User: How can an antibody cover a greasy patch when the surface around it mixes positive and negative charges? That is the problem at this site on the YcgL domain-containing protein VP0875, from Vibrio parahaemolyticus serotype O3:K6.

The target sequence is: MLCSIYKSSKKEGTYLYIPKKDDFSQVPDTLMQMFGKPIPVMTIKLDGRKLAQVDIEKVKASLQNDGFFLQVPPPPENLLEKYKEQKAQQKNEQ

The starting antibody Fv is: VH: QVQLVQSGAEVKKPGASVKVSCKASGYTFESYYIHWVRQAPGQGLEWMGRILPNFDFTKYAPRLQDRVTMTRDTSTSTVYMELSSLRSEDTAVYYCARELELSLAYWGQGTTVTVSS VL: DVVMTQSPLSLPVTLGQPASISCKSSQSLLFTSGKNILNWFQQRPGQSPRRLIYWASNRASGVPDRFSGSGSGTDFTLKISRVEAEDVGVYYCMQDLTSTFTFGQGTRLEIK

The two are predicted to dock like this:
């Protein structure tokens, strides 16, 4: 499965994956307005590939079901909350 | 601390609409998905949809997508779920929940919506 | 859609005895990252659902260690090593493989 990846001109760390290069017809207009002008990054083949910041299963499912995938940066609290949960889990097990 | 506080109970007639609010606090509101899940009396949980406030980005359950609308007001840190063309089958407790790492970590107290003729 | 099937649907248990709840998904929930994206929730009578287990086996904050989750792929289990009176309620599994989340039917745990 091929997809083309675009960077948001308005929202740092935000990317849009679509199955056909330059075809944004499946992306909601309101999302595209907030995403801004898409900046081409690359075209990749998803099969057998491991992505650094996204689960490939989520990308494939979104491309198949919705016709696009939106990658957003992690929320600022997410790393701290994950660390607190890991510490609580480790404490309970030890 | 993360809190989700929902609006009060509603009684509606068939064919009307209902709009339930979920006011969030204790985190960066716009950066997290808020989901809506409902539970009919004596029944299980049914996922209705989600919204990412930062992008006004919604996805709805296919069974409900023609009748449900989710919106947000960033200035009040509030999401809304509106369900139109109500039927008796829509009688349920409606919950909002905030996503954390592909899980529903925080839940609102629930809003009872009763649809009766 | 991914179908989640729980068994049993009703589970009467004697206080202090173990309980086990099964959840089967119609599709594998095992990601190439090694994560199984399967969640367990508890709903006590008259309350909102509460997260118990995330990613198949991780206990959420504040969940007693008598609760444990296991399994991989399509078959998952929630275990309570020693049932207490406060454990009465309905237990749900949930998948989030797709952007359309789905729940199991629920398992009602009762003290007999």
């Amino acid at each position: 499965m091929l997809c083309s990846i675009y960077k948001s001109s308005k929202k740092e760390g935000t990317y849009l994956y679509i199955p056909k290069k330059d075809d944004f017809s499946q992306v909601p207009d309101t999302l595209m307005q907030m995403f801004g002008k898409p900046i081409p990054v690359m075209t990749i083949k998803l099969d057998g590939r491991k992505l650094a910041q996204v689960d490939i299963e989520k990308v494939k499912a979104s491309l198949q079901n919705d016709g696009f995938f939106l990658q957003v940066p992690p929320p600022p609290e997410n790393l701290l909350e994950k660390y607190k949960e890991q510490k609580a889990q480790q404490k309970n097990e030890q | 601390q993360v809190q989700l506080v929902q609006s009060g109970a509603e009684v509606k007639k068939p064919g009307a609409s209902v709009k339930v609010s979920c006011k969030a606090s204790g985190y960066t509101f716009e950066s997290y998905y808020i989901h809506w899940v409902r539970q009919a009396p004596g029944q299980g949980l049914e996922w209705m949809g989600r919204i990412l406030p930062n992008f006004d980005f919604t996805k709805y359950a296919p069974r409900l997508q023609d009748r449900v609308t989710m919106t947000r007001d960033t200035s009040t840190s509030t999401v809304y779920m509106e369900l139109s063309s109500l039927r008796s089958e829509d009688t349920a407790v409606y919950y909002c929940a905030r996503e954390l790492e592909l899980s529903l970590a925080y839940w609102g107290q629930g809003t009872t919506v009763t649809v009766s003729s | 859609d991914v179908v989640m099937t729980q068994s049993p649907l009703s589970l009467p248990v004697t206080l202090g005895q173990p309980a086990s709840i099964s959840c089967k998904s119609s599709q594998s929930l095992l990601f190439t990252s090694g994560k199984n994206i399967l969640n367990w929730f508890q709903q006590r009578p008259g309350q909102s659902p509460r997260r118990l287990i995330y990613w198949a086996s991780n206990r959420a904050s504040g969940v007693p260690d008598r609760f444990s989750g296991s399994g991989s792929g399509t078959d998952f289990t929630l275990k309570i090593s020693r049932v207490e009176a406060e454990d009465v309620g309905v237990y749900y599994c949930m998948q989030d493989l797709t952007s359309t989340f789905t729940f199991g039917q629920g398992t009602r745990l009762e003290i007999k």

Reply: The structures and binding outcomes here all come from computation, not measurement. Numbering runs sequentially along each chain, and residues without a chain label belong to the target.

At the start, heavy-chain F55 and F57 in CDR-H2 cover the patch formed by target L31, M34, F68, L70 and V72, with K11 and D66 at its edges. CDR-H1 meets P75 and E77, while the light chain faces the charged cluster of D55, E57 and K58. Each trial is compared with the parent, the best design up to that point.

User: What does light-chain T32S do?

Reply: It ranks about the same, so the parent stays. Serine keeps threonine's hydroxyl, and this CDR-L1 residue retains its backbone and side-chain hydrogen bonds to target E57. The methyl group appears dispensable.

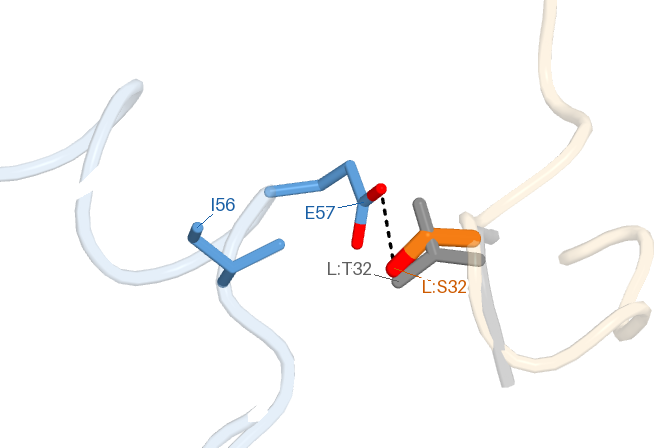
Light-chain T32S beside target I56 and E57, with the old side chain gray, the new one orange and target residues blue. Throughout, dashed lines are the polar contacts of just the one model drawn; the discussion ignores those that don't recur across predictions.

User: What about heavy-chain F57L with light-chain F31V?

Reply: The pair probably ranks worse and is dropped. The pose shifts, and the leucine keeps target F68 but loses L31 and L70. The valine, in CDR-L1, touches D55 and E57 without reaching K58, which also loses its hydrogen bond to the backbone of light-chain D96. Either substitution could be responsible.

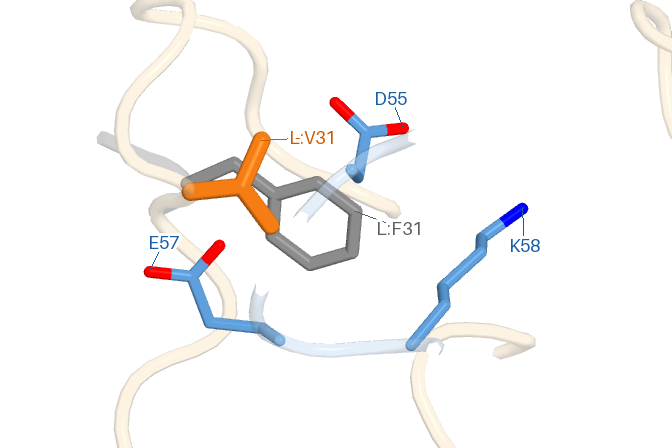
Light-chain F31V with target D55, E57 and K58.

User: And heavy-chain F57L alone?

Reply: This ranks slightly better and becomes the parent. Leucine rests against target L31, F68 and L70 just as phenylalanine does, so an aromatic ring seems unnecessary, though the contacts do not explain the gain. The previous setback therefore likely involves light-chain F31V, at least in that combination.

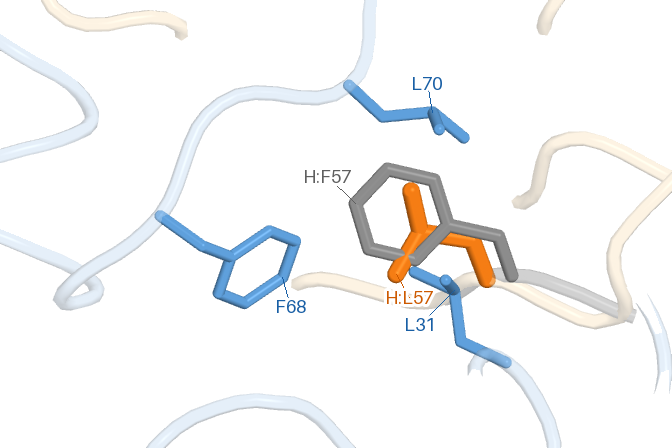
Heavy-chain F57L with target L31, F68 and L70.

User: How does heavy-chain T28Q fare with light-chain L97E?

Reply: It ranks far worse, with no reliable pose to inspect. In the parent, heavy-chain T28 touches target P76 and hydrogen-bonds to E77, while light-chain L97 grazes E57, K58 and A61. Glutamine might disrupt those bonds, and glutamate might be repelled by E57, but the trial cannot separate the two.

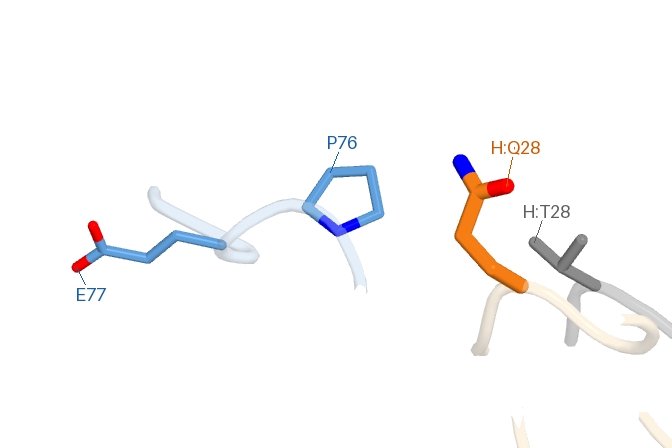
Heavy-chain T28Q with target P76 and E77.

User: What happens with heavy-chain L102E and light-chain T32S?

Reply: Together they rank slightly better, and both are carried forward. In CDR-H3, a leucine that only brushes target D55 and K58 gives way to a glutamate that forms a salt bridge with K58, despite lying near the negative D55. The serine keeps the bonds to E57. Since it is neutral alone in an earlier parent, the salt bridge is the likelier source of the gain.

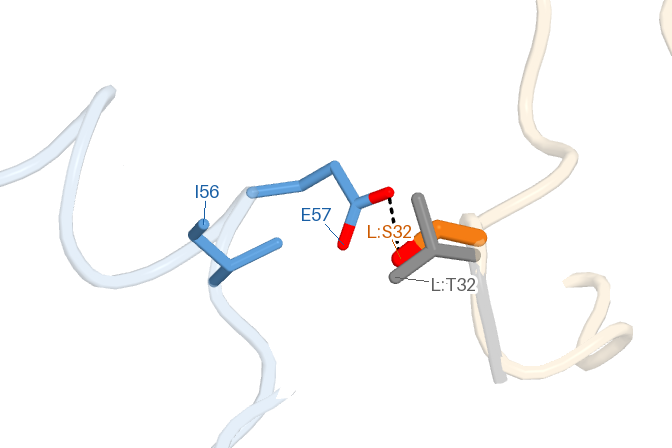
Light-chain T32S with target I56 and E57.

User: And light-chain F31V/T98S?

Reply: The ranking is essentially unchanged, and neither is kept. Valine again gives up target K58, and the serine in CDR-L3 loses threonine's contact with A61. New contacts elsewhere, including heavy-chain F55 against target L31, may offset these losses.

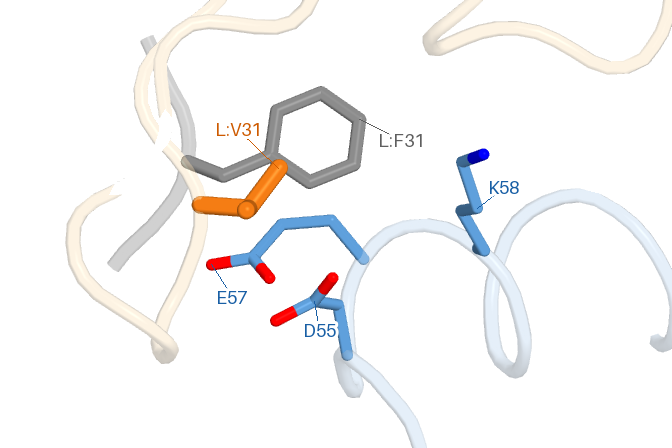
Light-chain F31V beside target D55, E57 and K58.

User: What does heavy-chain S31K do?

Reply: It ranks worse than the parent. Serine in CDR-H1 sits against target P75, whereas the longer lysine only skims P75 and P76. Neighbouring heavy-chain Y32 also leaves E77 and hydrogen-bonds to N78 instead, a rearrangement that may account for the cost.

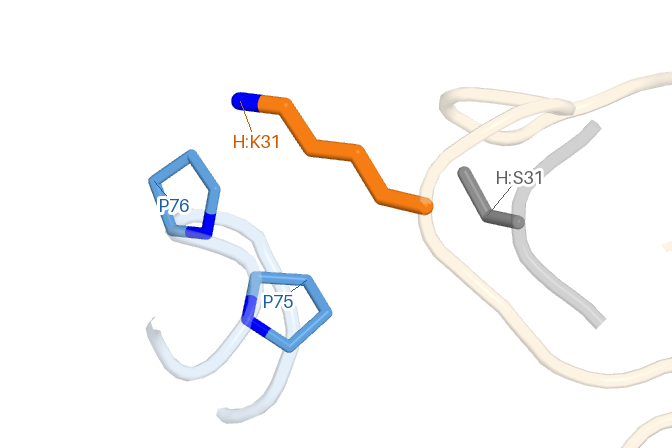
Heavy-chain S31K with target P75 and P76.

User: Suppose heavy-chain S31K comes with light-chain F31V/S99T.

Reply: That combination ranks slightly better and is the new parent. The lysine still only skims the prolines, and the valine touches target D55 and E57 but not K58. At light-chain 99, a serine that grazes K58 becomes a threonine that lies against S62 and D66 and hydrogen-bonds to N65. Light-chain S32 gains bonds to D55 and the I56 backbone, while light-chain D96 loses a salt bridge to K58.

Threonine's methyl and hydroxyl plausibly suit this helix face, but no trial isolates it, so the credit is shared.

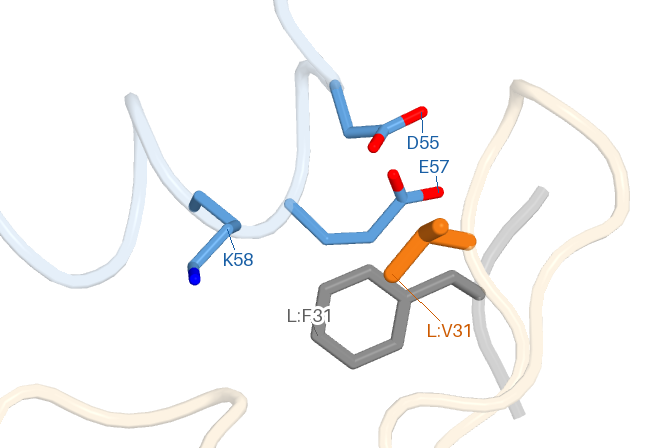
Light-chain F31V near target D55, E57 and K58.

User: What about heavy-chain N54D with light-chain V31R?

Reply: The result ranks slightly worse. Asparagine in CDR-H2 hardly reaches target K11 and M34, while aspartate forms a salt bridge with K11. The arginine pairs with D55, but loses valine's contact with E57 and brings positive charge near K58. Light-chain S32 also loses its bonds to D55 and I56. These costs may outweigh the new salt bridges.

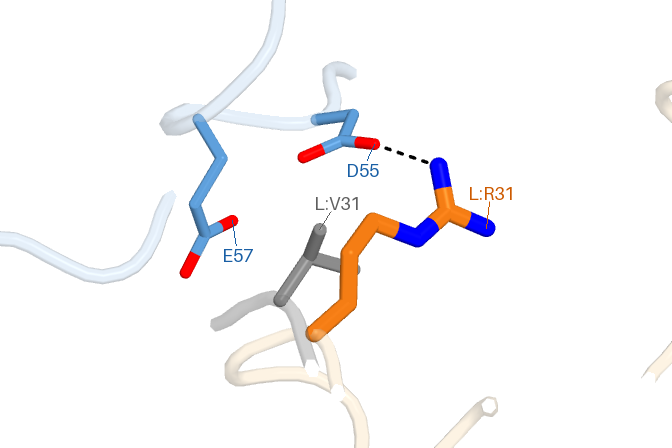
Light-chain V31R with target D55 and E57.

User: How does heavy-chain L100Y compare?

Reply: It ranks about level with the parent and is not kept. Leucine in CDR-H3 grazes target N78, while tyrosine leans on it and hydrogen-bonds to E81. Meanwhile, heavy-chain Y32 trades E77 for N78, so the gains and losses may cancel.

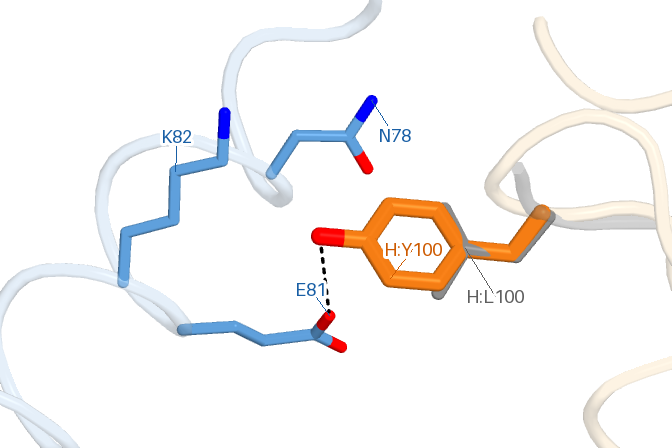
Heavy-chain L100Y with target N78, E81 and K82.

User: And heavy-chain N54E?

Reply: This one ranks better and takes over as the parent. In place of asparagine's glancing contacts, glutamate both lies along target K11 and forms a salt bridge with it, leaving the other contacts undisturbed. Being a methylene longer than aspartate may help it fit, although the aspartate trial includes another substitution and is not a clean comparison.

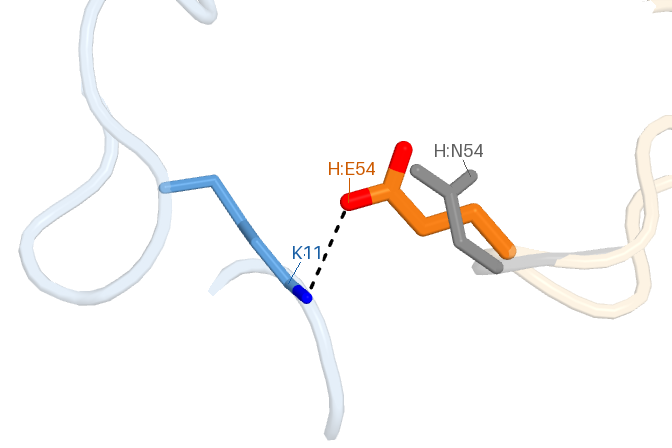
Heavy-chain N54E with target K11.

User: What does heavy-chain E102Q do?

Reply: The design ranks worse. Glutamine is similar in size but uncharged, so it replaces the repulsion from target D55 with a hydrogen bond, while losing the salt bridge and close contact with K58. Light-chain S32 also loses its bonds to D55 and I56. Pairing with K58 seems worth more than relieving the repulsion.

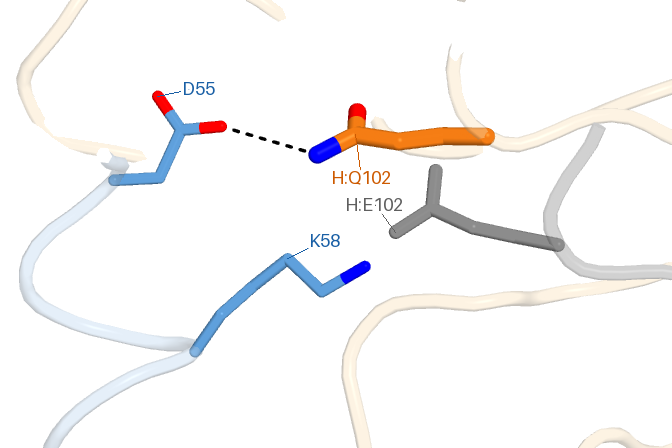
Heavy-chain E102Q with target D55 and K58.

User: What about light-chain S32Y/T99H?

Reply: These rank worse together. Tyrosine reaches target R49 and K50 and keeps the backbone bond to E57, but gives up serine's bonds to D55 and I56. Histidine holds on to N65 while losing S62 and D66. Small hydroxyl side chains may fit these spots more closely than rings do, though the loss cannot be assigned to either position.

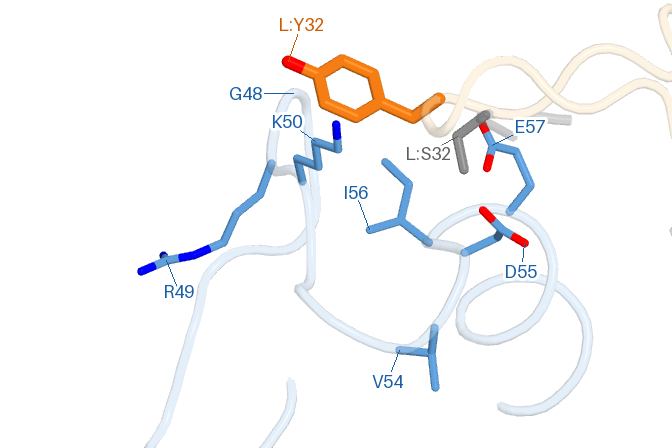
Light-chain S32Y with target G48, R49, K50, V54, D55, I56 and E57.

User: And light-chain V31L?

Reply: The ranking hardly moves, so valine stays. Leucine touches the same target residues, D55 and E57, and its extra carbon finds no new partner.

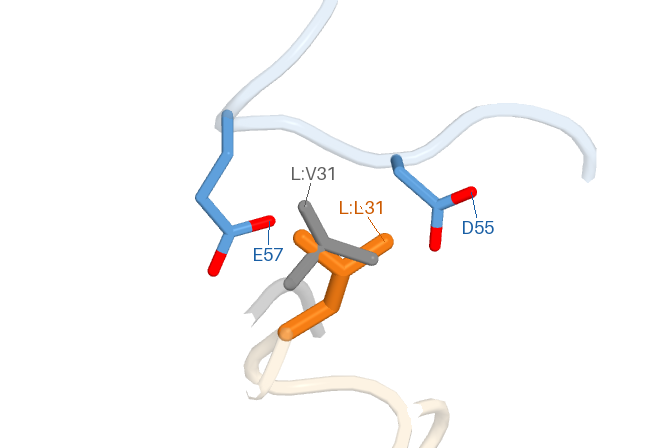
Light-chain V31L with target D55 and E57.

User: How does heavy-chain T28A fare with light-chain L97K?

Reply: This pair ranks worse. Alanine loses threonine's backbone and side-chain hydrogen bonds to target E77. Lysine touches E57 as leucine does, without forming a salt bridge. The lost bonds are a plausible cause, even though heavy-chain R98 gains a salt bridge to E77, but the lysine may contribute too.

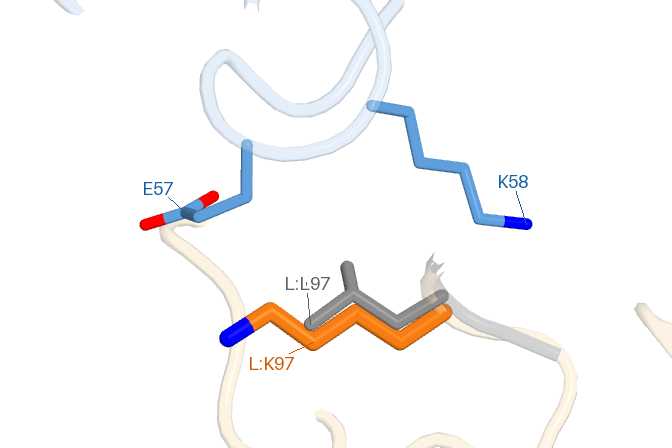
Light-chain L97K with target E57 and K58.

User: What does heavy-chain L52F do?

Reply: It roughly ties with the parent, which stays. Leucine sits at the fringe of target L70 and V72, and phenylalanine makes fuller contact with V72. However, heavy-chain L57 loses target L31 and L70, so the added bulk seems only to redistribute contact across the patch.

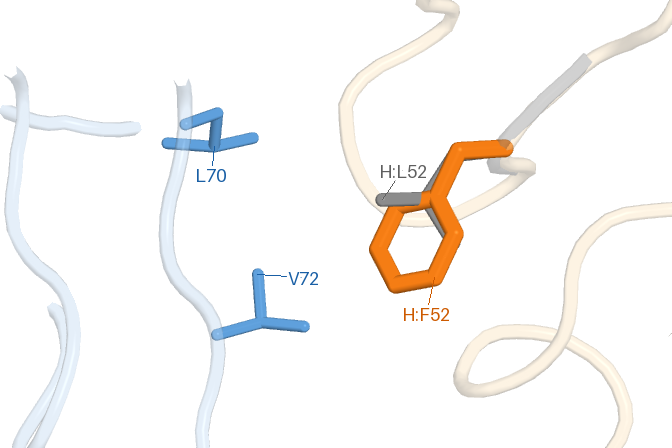
Heavy-chain L52F with target L70 and V72.

User: And heavy-chain K31V?

Reply: Valine ranks slightly worse. In this parent the lysine rests against target P75, and so does valine, so the direct contact does not explain the difference. The cost may be indirect, since heavy-chain Y32 moves from E77 to N78 and heavy-chain L57 loses L70.

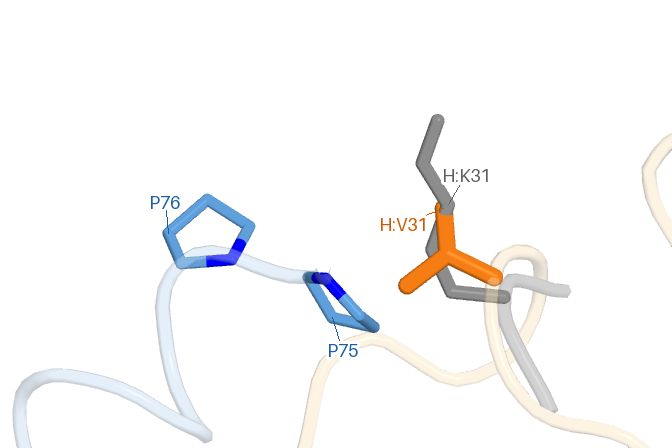
Heavy-chain K31V with target P75 and P76.

User: What happens with heavy-chain K59Y?

Reply: It ranks worse. Tyrosine at this CDR-H2 position still touches target D66 but cannot replace lysine's salt bridge, which suggests that the charge matters beyond simple contact. Heavy-chain Y32 also lets go of E77.

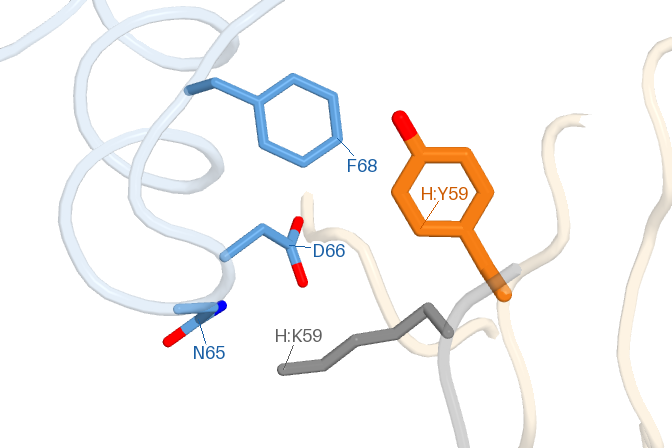
Heavy-chain K59Y with target N65, D66 and F68.

User: What about heavy-chain E54Q/L100S?

Reply: The variant ranks worse, and the parent stands. Glutamine loses the salt bridge to target K11 and only brushes K11 and M34, much like the original asparagine. Serine gives up leucine's faint contact with N78. Loss of the charge pair is the likelier cause, given the result for heavy-chain N54E, but the serine is untested alone.

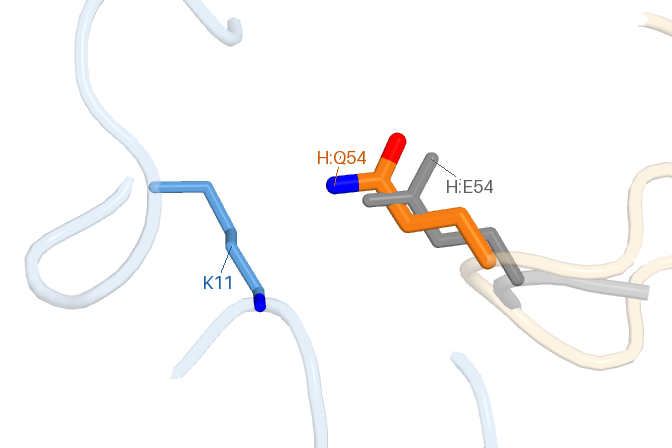
Heavy-chain E54Q with target K11.

User: Which design ranks best overall?

Reply: It is the one carrying heavy-chain S31K/N54E/F57L/L102E and light-chain F31V/T32S/S99T. It ranks far better than the start, and its interface is predicted with confidence.

Its sequence is: VH: QVQLVQSGAEVKKPGASVKVSCKASGYTFEKYYIHWVRQAPGQGLEWMGRILPEFDLTKYAPRLQDRVTMTRDTSTSTVYMELSSLRSEDTAVYYCARELEESLAYWGQGTTVTVSS VL: DVVMTQSPLSLPVTLGQPASISCKSSQSLLVSSGKNILNWFQQRPGQSPRRLIYWASNRASGVPDRFSGSGSGTDFTLKISRVEAEDVGVYYCMQDLTTTFTFGQGTRLEIK

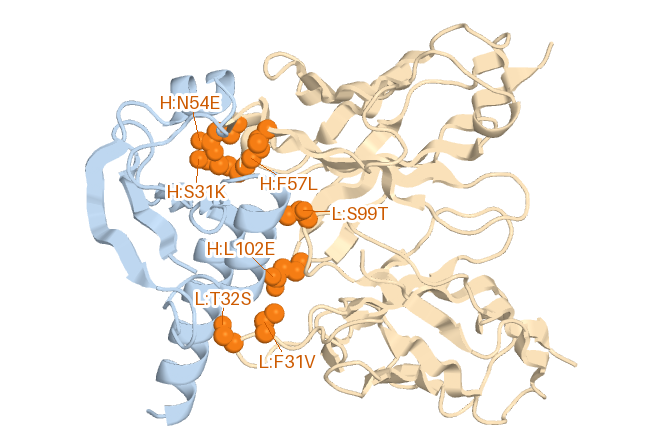
The whole final complex, with the target pale blue, the binder pale orange and side chains that differ from the start as orange spheres.

User: What does this target want from a binder?

Reply: The predictions favor a hydrophobic centre surrounded by matched charges. Heavy-chain F55 and L57 cover the patch of target L31, M34, F68, L70 and V72, where a ring at heavy-chain 52 or 57 brings no advantage. Around it, heavy-chain E54 pairs with target K11, heavy-chain K59 with D66, and heavy-chain E102 with K58. Each ranks better than an uncharged alternative in a single-substitution comparison. Light-chain K35 also pairs with D55, though no trial varies it.

The predictions also favor small hydroxyl side chains for the outer hydrogen bonds: heavy-chain T28 at target E77, light-chain S32 along D55 to E57, and light-chain T99 at N65. That evidence is softer because it comes mostly from combined substitutions. At light-chain 31, valine and leucine serve about equally, while the value of lysine at heavy-chain 31 seems to depend on its surroundings.

The changes to avoid, for predicted binding, are neutralizing the charge pairs, putting rings at light-chain 32 and 99 together, and replacing heavy-chain T28 while placing a charge at light-chain 97. A new salt bridge is expected to help most when the neighbouring hydrogen bonds and packing stay intact.